# A minibinder against a Mikania micrantha FBD domain-containing protein

An arginine stands among the leucines and valines of one helix at this site on the FBD domain-containing protein from Mikania micrantha, putting a positive charge on a greasy surface.

Target sequence: MRYNPNEAISQTAKKLFDVQDYSYVKLDHLNELEITNFSNMKPVMNFLKLLLSKSSMLKKVRVVINGVMLHELPASLDHLKHLHLEICLMEQDEISSALCMIRSSPVLKKIVFKMYNKKLPVRRTPNNFLDLENYSDLKLDHLETLEIEMFSKSPLVMDFVKLVMAKAPVLKKVRIQLRGGVSVDEELKMLRSLVLLPFRRASPYAKLVVERYN

Starting minibinder, 65 residues: SSKKKRIKGLKEFFVELYLNGKISEDEMKEKLKALEKIEKSDAKKFTSIIDFTDDVPVIISLKED

Co-folded model of the target and the binder:
């Protein structure tokens, strides 16, 4: 199922979605969900939560996250094996939303983040790290692959990668595809952070693959 | 020049791994030799692969694209 929430919102801009109005809907035959133009408007957010809560058989989700904050999902995504998120990882709120979806998905096998840069300057808070105590209960017991596409180094992305490596005992591969324009110095700082600095790893056999994008 | 700068940086990185006790002198020399071969080759890009064993990186594999 593919849905462009920006088109739907422009046609119903004055209408609010109430999750309670759709409590009886079930989407048990939906295996894949893709949302390409996700905005941070509250009605779009409520619709995503409804779709996820009613789609118990989802195996694959692809969502663009743009300024969205998810605190909690109403239901677990018990069959979700593949999560693909397009995300601006310069924002704490966007990483927290991604972690909310991950936390709700106990059987994840593959996570793909595609990083994008926002065209306008992003309003920055000075929060440059993940608080790992907030994620001590995170379970990634089935996760085999983490991919980050169009990588730009940030403290938040680095903390996220380290969190996954600490929590995923069957992790086989971490693939980082560097965005065009990432300097050699930035690449080396990333390598030093992941290879030289000590941190707990749950998986002794994971490979770190670093590729450059033209 | 981007390939050349990247190779220089990776050579320095492997020396740093050796100086920090993460790899042996023989392992460092092996990786420096592999980087020299890539530098002399026609390949414009190459992939870095770092294998982890326990908490210590064991091998960085270098593959031409």
């Amino acid at each position: 199922m593919r849905y462009n929430p920006n088109e739907a919102i422009s046609q119903t801009a004055k209408k609010l979605f109430d999750v309670q109005d759709y409590s009886y809907v079930k989407l048990d035959h939906l295996n894949e969900l893709e949302i390409t133009n996700f905005s941070n408007m509250k009605p779009v957010m409520n619709f995503l939560k409804l779709l996820l809560s009613k789609s118990s058989m989802l195996k694959k989700v692809r969502v663009v996250i743009n300024g969205v904050m998810l605190h909690e999902l109403p239901a677990s995504l018990d069959h979700l094996k593949h999560l693909h998120l397009e995300i601006c990882l310069m924002e704490q709120d966007e990483i927290s939303s991604a972690l909310c979806m991950i936390r709700s998905s106990p059987v994840l096998k593959k996570i793909v983040f595609k990083m994008y840069n926002k065209k306008l300057p992003v309003r920055r808070t000075p929060n440059n790290f993940l608080d790992l105590e907030n994620y001590s209960d995170l379970k990634l017991d089935h996760l085999e692959t983490l991919e980050i596409e169009m990588f730009s180094k940030s403290p938040l992305v680095m903390d996220f990668v380290k969190l996954v490596m600490a929590k995923a005992p069957v992790l086989k591969k971490v693939r980082i595809q560097l965005r065009g324009g990432v300097s050699v110095d930035e690449e080396l700082k990333m390598l030093r952070s992941l290879v030289l600095l000590p941190f707990r790893r749950a998986s002794p056999y994971a490979k770190l693959v670093v590729e450059r994008y033209n | 020049s981007s390939k050349k700068k990247r190779i220089k940086g990776l050579k320095e990185f492997f020396v740093e791994l050796y100086l920090n006790g993460k790899i042996s002198e023989d392992e460092m020399k092996e990786k420096l030799k592999a980087l020299e071969k890539i530098e002399k080759s026609d390949a414009k890009k190459f992939t870095s692969i770092i294998d982890f064993t326990d908490d210590v990186p064991v091998i960085i594999s270098l593959k031409e694209d």

That arginine is R192; residue numbers above 65 always belong to the target. The binder's first helix meets it with a salt bridge from E16 and lays F13 against L191, R192, V195 and L196. The binder's first strand pairs with the target's backbone from P204 to V210. All structures and effects here are computed, with each outcome decided by how a predicted interface scores and none by experiment. Each trial modifies the current lead, initially the starting design.

Trial 1. L10->A with P57->Y scores below the starting design. Binder L10, in the first helix, grazes target L188 and L191, and P57, in the second strand, grazes V195. The variant cannot be placed reliably, so lost hydrophobic cover and added bulk are only possible causes.

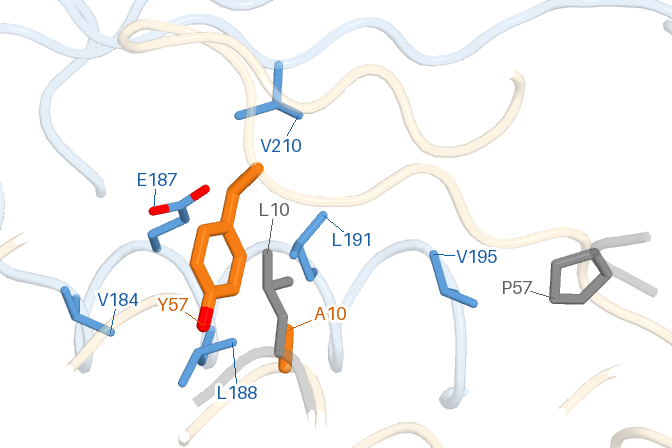
L10->A and P57->Y on the earlier pose near target L188, L191 and V195, with old side chains gray, new ones orange and target residues blue. Only one of the repeated predictions is pictured each time, with dashes for its possible hydrogen bonds; only those that persist from model to model count as bonds in the text.

Trial 2. For F13->Y with D54->N, the predicted effect is strongly negative. Binder F13 sits on a largely nonpolar patch, while loop residue D54 just reaches target P204. Burying a hydroxyl there may be costly, but no dependable pose emerges to show it.

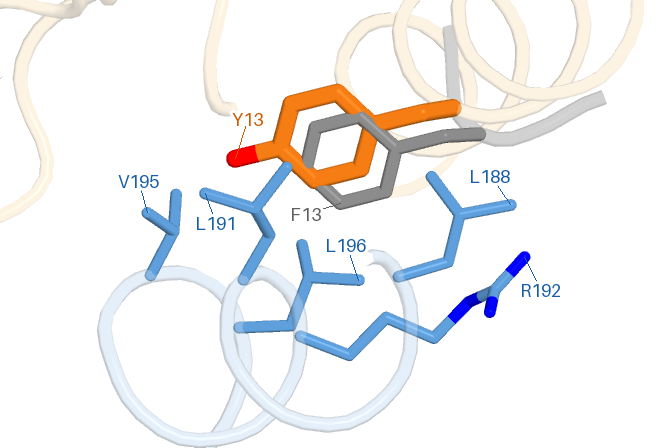
F13->Y beside target L188, L191, R192, V195 and L196.

Trial 3. K5->L with R6->W scores above the starting design and becomes the current lead. In the first helix, L5 touches target V184 more lightly than lysine does. W6 gives up arginine's salt bridge to E187 but stays against R212, plausibly relieving repulsion between positive charges. Elsewhere, binder K44 gains a backbone hydrogen bond to N214, and K45 a salt bridge to E211. Neither replacement can take sole credit.

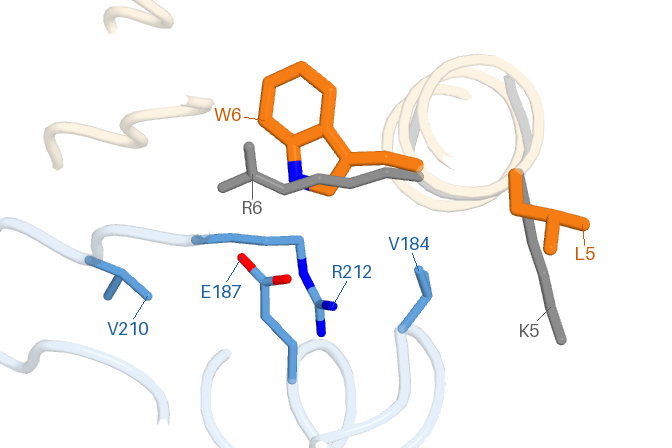
K5->L and R6->W near target V184, E187 and R212.

Trial 4. E16->R with F52->Y is predicted to be strongly deleterious. The first puts a positive charge where the binder pairs with target R192. The second adds a hydroxyl to a strand residue nestled against M165, R201 and L208. Either could be responsible, and the variant's placement is uncertain.

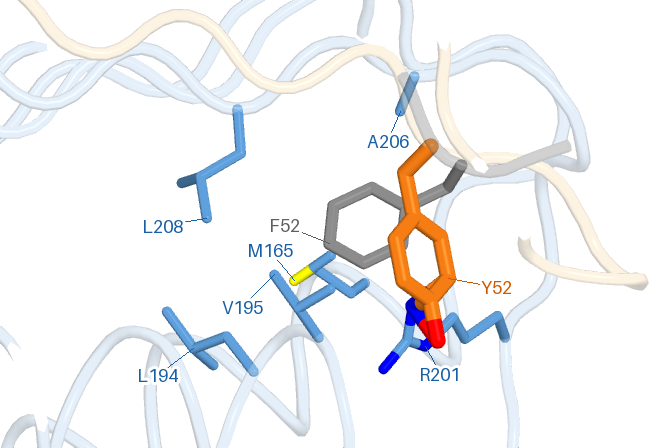
F52->Y among target M165, V195, R201 and L208.

Trial 5. N20->L has a negative predicted effect. Both side chains at this helix position rest on target L196. Binder F13 gains contact with L196, and F52 with A206 and K207, but E16 loses its packing against R192 and L196. The greasier residue apparently resettles the interface at a net cost.

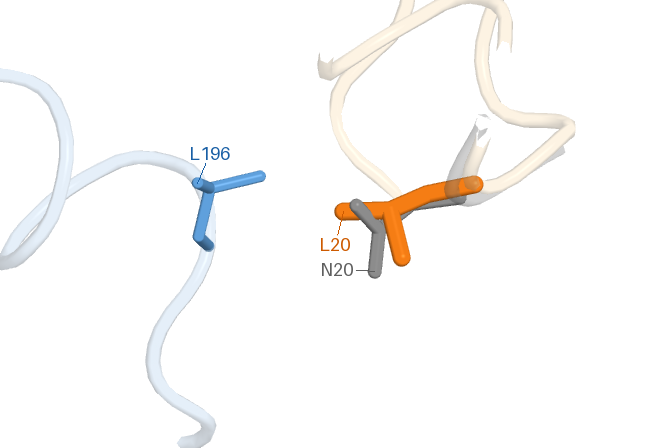
N20->L beside target L196, with the old binder laid onto the new pose.

Trial 6. K44->L with I50->M scores far below the current lead. Loop residue K44 bonds to the backbone of target N214, while strand residue I50 lies against V195 and L208 and pairs with the L208 backbone. Neither new residue holds a contact, the binder shifts, and K45 loses E211 and Y213. Losing a branched, strand-favoring isoleucine may contribute.

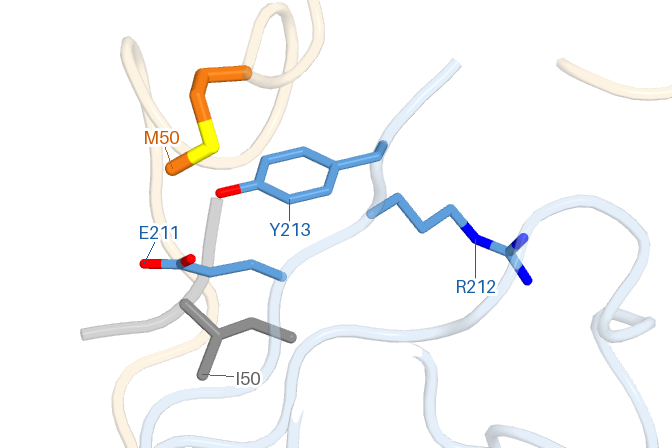
I50->M with target E211, R212 and Y213, the old binder overlaid on the new pose.

Trial 7. The predicted effect of K44->P with K45->G is strongly negative. Both positions disengage, giving up target N214, E211 and Y213. The pose moves, binder F46 loses its backbone bond to R212, and E16 its packing against R192. Proline lacks an amide hydrogen and glycine is very flexible, so the pair may fray the strand's start.

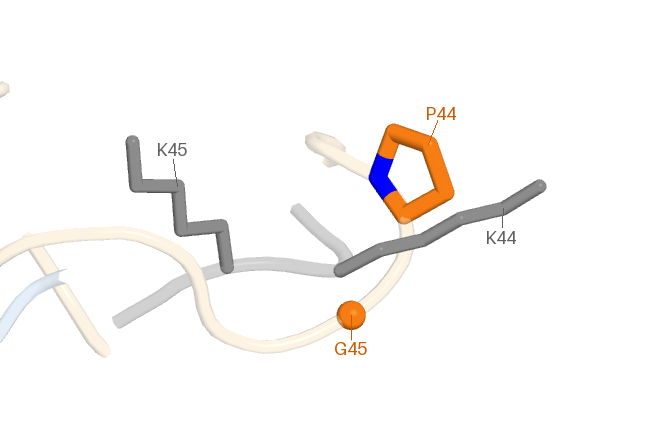
K44->P and K45->G, with the old binder on the new pose and no target residue close enough to draw.

Trial 8. S48->L with D65->V scores below the current lead. Strand residue L48 keeps the backbone bond to target V210 and adds contact with L191, while binder K22 slips off L196. Terminal position 65 has no stable contact in either form. The contacts leave the responsible replacement unclear.

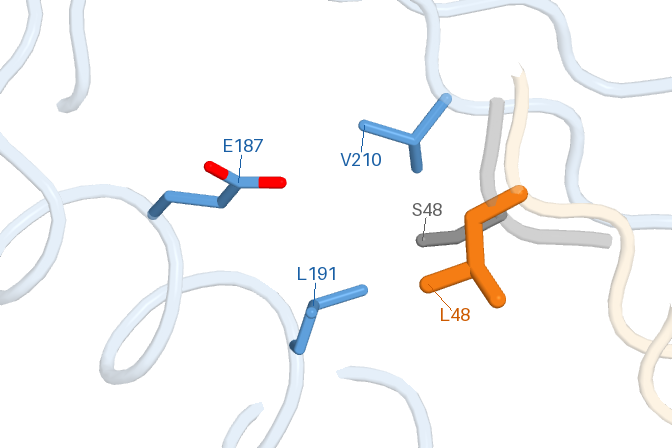
S48->L near target E187, L191 and V210.

Trial 9. K45->R with I49->L is predicted to be highly deleterious. In the current lead's strand, K45 engages target E211 and Y213, and I49 covers V209. Both replacements preserve chemical character, so shape may matter, though the variant yields no trustworthy pose.

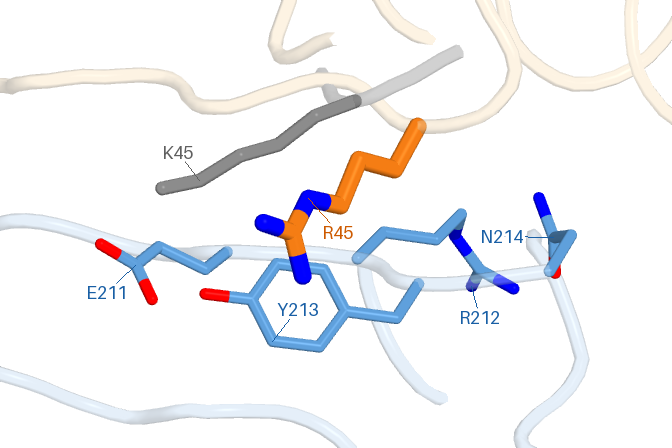
K45->R beside target E211, R212, Y213 and N214.

Trial 10. K45->R with D65->E has a negative predicted effect. R45 keeps none of lysine's contacts with target E211 and Y213, and binder K44 loses its bond to N214. Position 65 stays unengaged. Positive charge alone seems insufficient at 45, although the terminal replacement may share the cost.

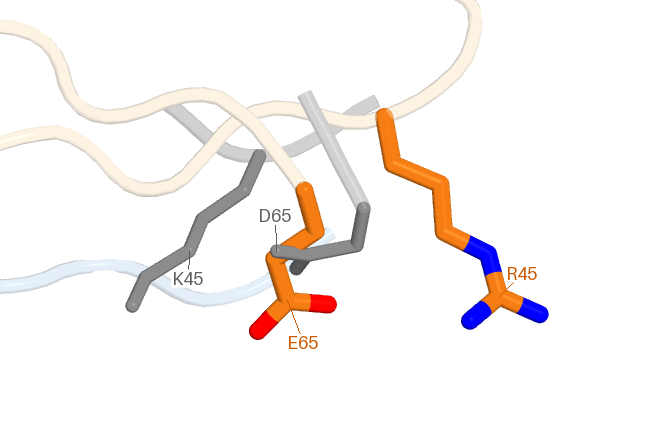
K45->R and D65->E, with the old binder on the new pose and no target residue within drawing range.

Trial 11. S48->L alone is predicted to be beneficial and joins the current lead. The backbone bond to target V210 persists, and leucine reaches L191. That hydrophobic contact probably outweighs binder F13 leaving R192 and F52 leaving M165. The comparison implicates D65->V in trial 8, for reasons the contacts do not reveal.

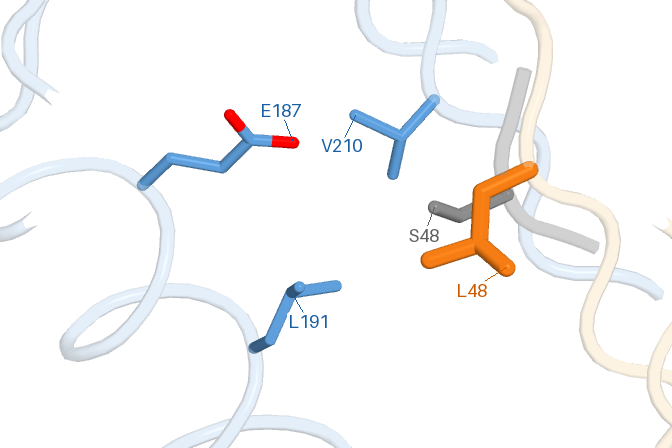
S48->L with target E187, L191 and V210.

Trial 12. L5->Y with D54->S scores far below the current lead. Y5 sits more fully on target V184 and hydrogen-bonds to D185, while S54 loses aspartate's slight contact with P204. Binder F52 also gains M165, and T53 settles against Y205. These mostly added contacts do not explain the drop.

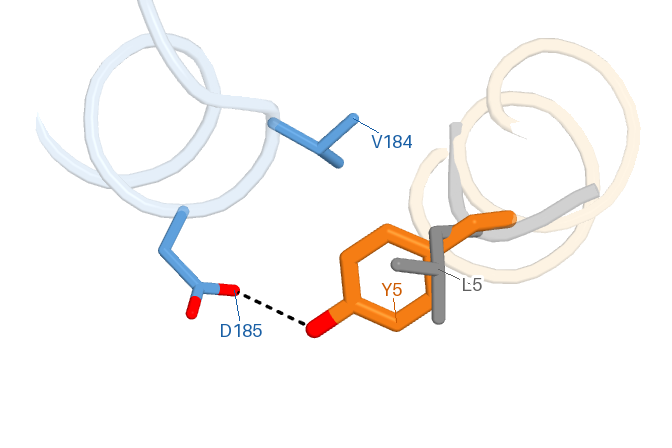
L5->Y near target V184 and D185.

Trial 13. For K44->P with K45->F, the predicted effect is strongly negative. Phenylalanine cannot reproduce lysine's salt bridge to target E211, and proline may distort the backbone that meets N214. Without a reliable pose, both remain inferences.

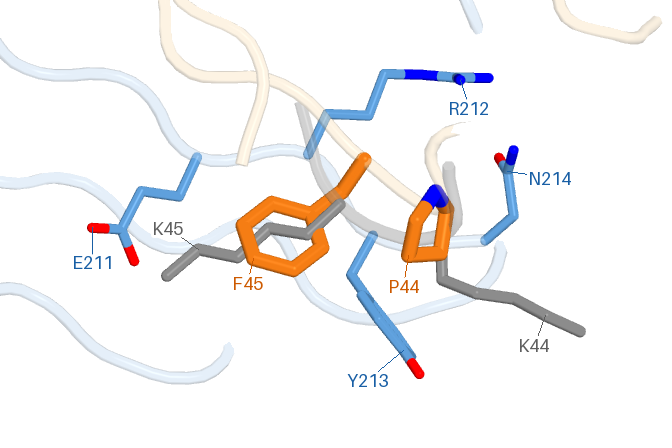
K44->P and K45->F beside target E211, Y213 and N214.

Trial 14. K22->F is predicted to be strongly deleterious. This loop lysine skims target V195 and L196, whereas phenylalanine presses against L196. Binder L17 loses that same leucine and E16 its packing against R192, suggesting that the ring displaces the helix's own contacts.

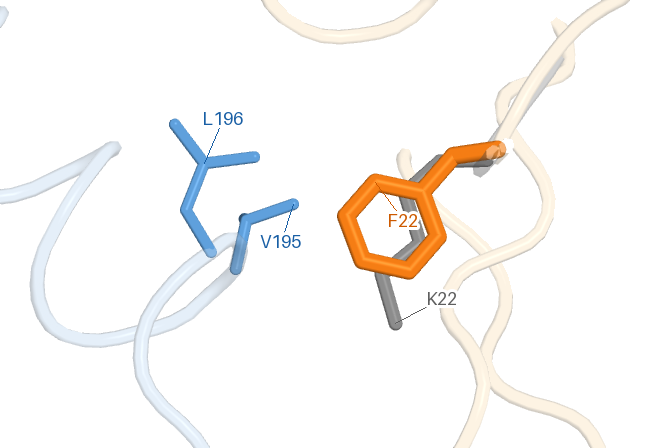
K22->F near target V195 and L196.

Trial 15. L5->E with T53->I has a positive predicted effect, and both enter the current lead. E5 makes fuller contact with target V184. At the strand's end, threonine's light touch on P204 and Y205 gives way to isoleucine resting on Y205, plausibly a better partner for an aromatic residue. Their separate contributions are unknown.

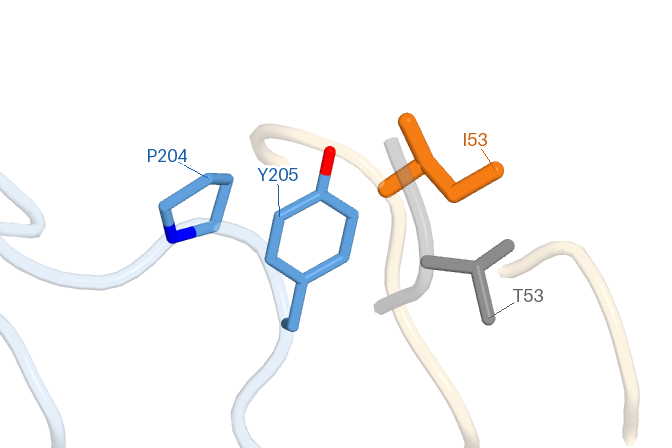
T53->I beside target P204 and Y205.

Trial 16. S2->M with K45->D scores far below the current lead. Previously unengaged, position 2 now brushes target V184 and R212. D45 hydrogen-bonds to N214 but abandons Y213 and E211, whose charge probably repels it. Binder K44 and F46 lose their backbone bonds to N214 and R212, though I53 gains one to P204.

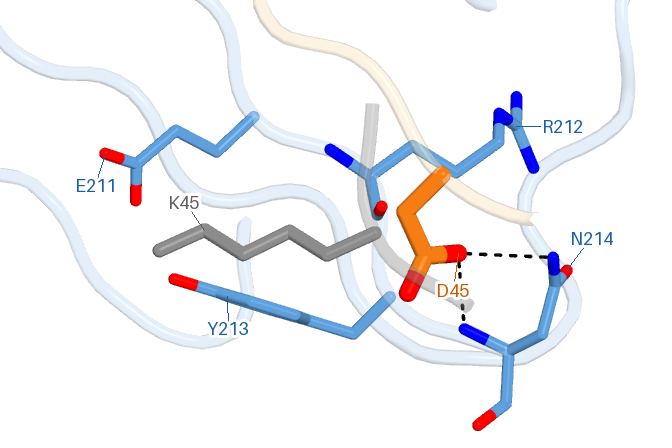
K45->D near target E211, R212, Y213 and N214.

The best design is that of trial 15, which carries K5->E, R6->W, S48->L and T53->I. It scores far above the start, and its interface is predicted with confidence.

Final sequence: SSKKEWIKGLKEFFVELYLNGKISEDEMKEKLKALEKIEKSDAKKFTLIIDFIDDVPVIISLKED

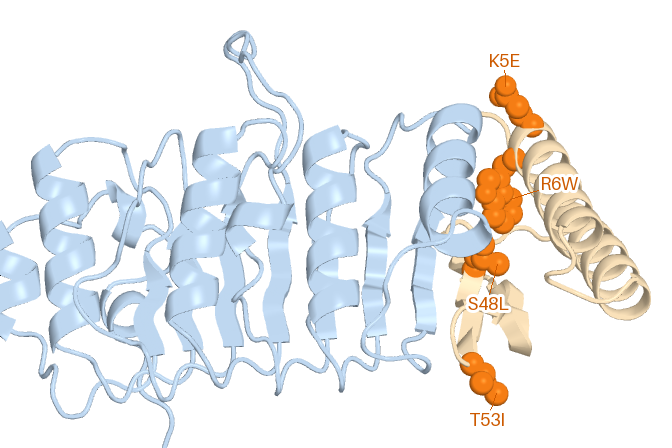
The whole final complex, target pale blue and binder pale orange, with side chains that differ from the start as orange spheres.

The predictions favor a binder strand paired with the target's backbone from P204 to N214. Its side chains match their neighbors: L48 on L191, I49 on V209, I50 on L208, F52 on V195 and R201, and I53 on Y205, with salt bridges from K45 to E211 and D51 to K207. Leucine at 48 is the only gain isolated by a single replacement. Lysine looks preferable at 45, since every alternative tried scores lower, though always alongside another replacement.

On the binder's helix, the favored arrangement puts E5 against V184, an uncharged aromatic at 6 beside R212, F13 on the hydrophobic patch of L188, L191 and V195, an acid at 16 facing R192, and L17 on L196. The predictions argue against crowding L196 with hydrophobic residues at 20 or 22. With less certainty, they also disfavor hydroxyls on the rings at 13 and 52, valine at 65, and replacements that loosen the backbone pairing around 44 to 46.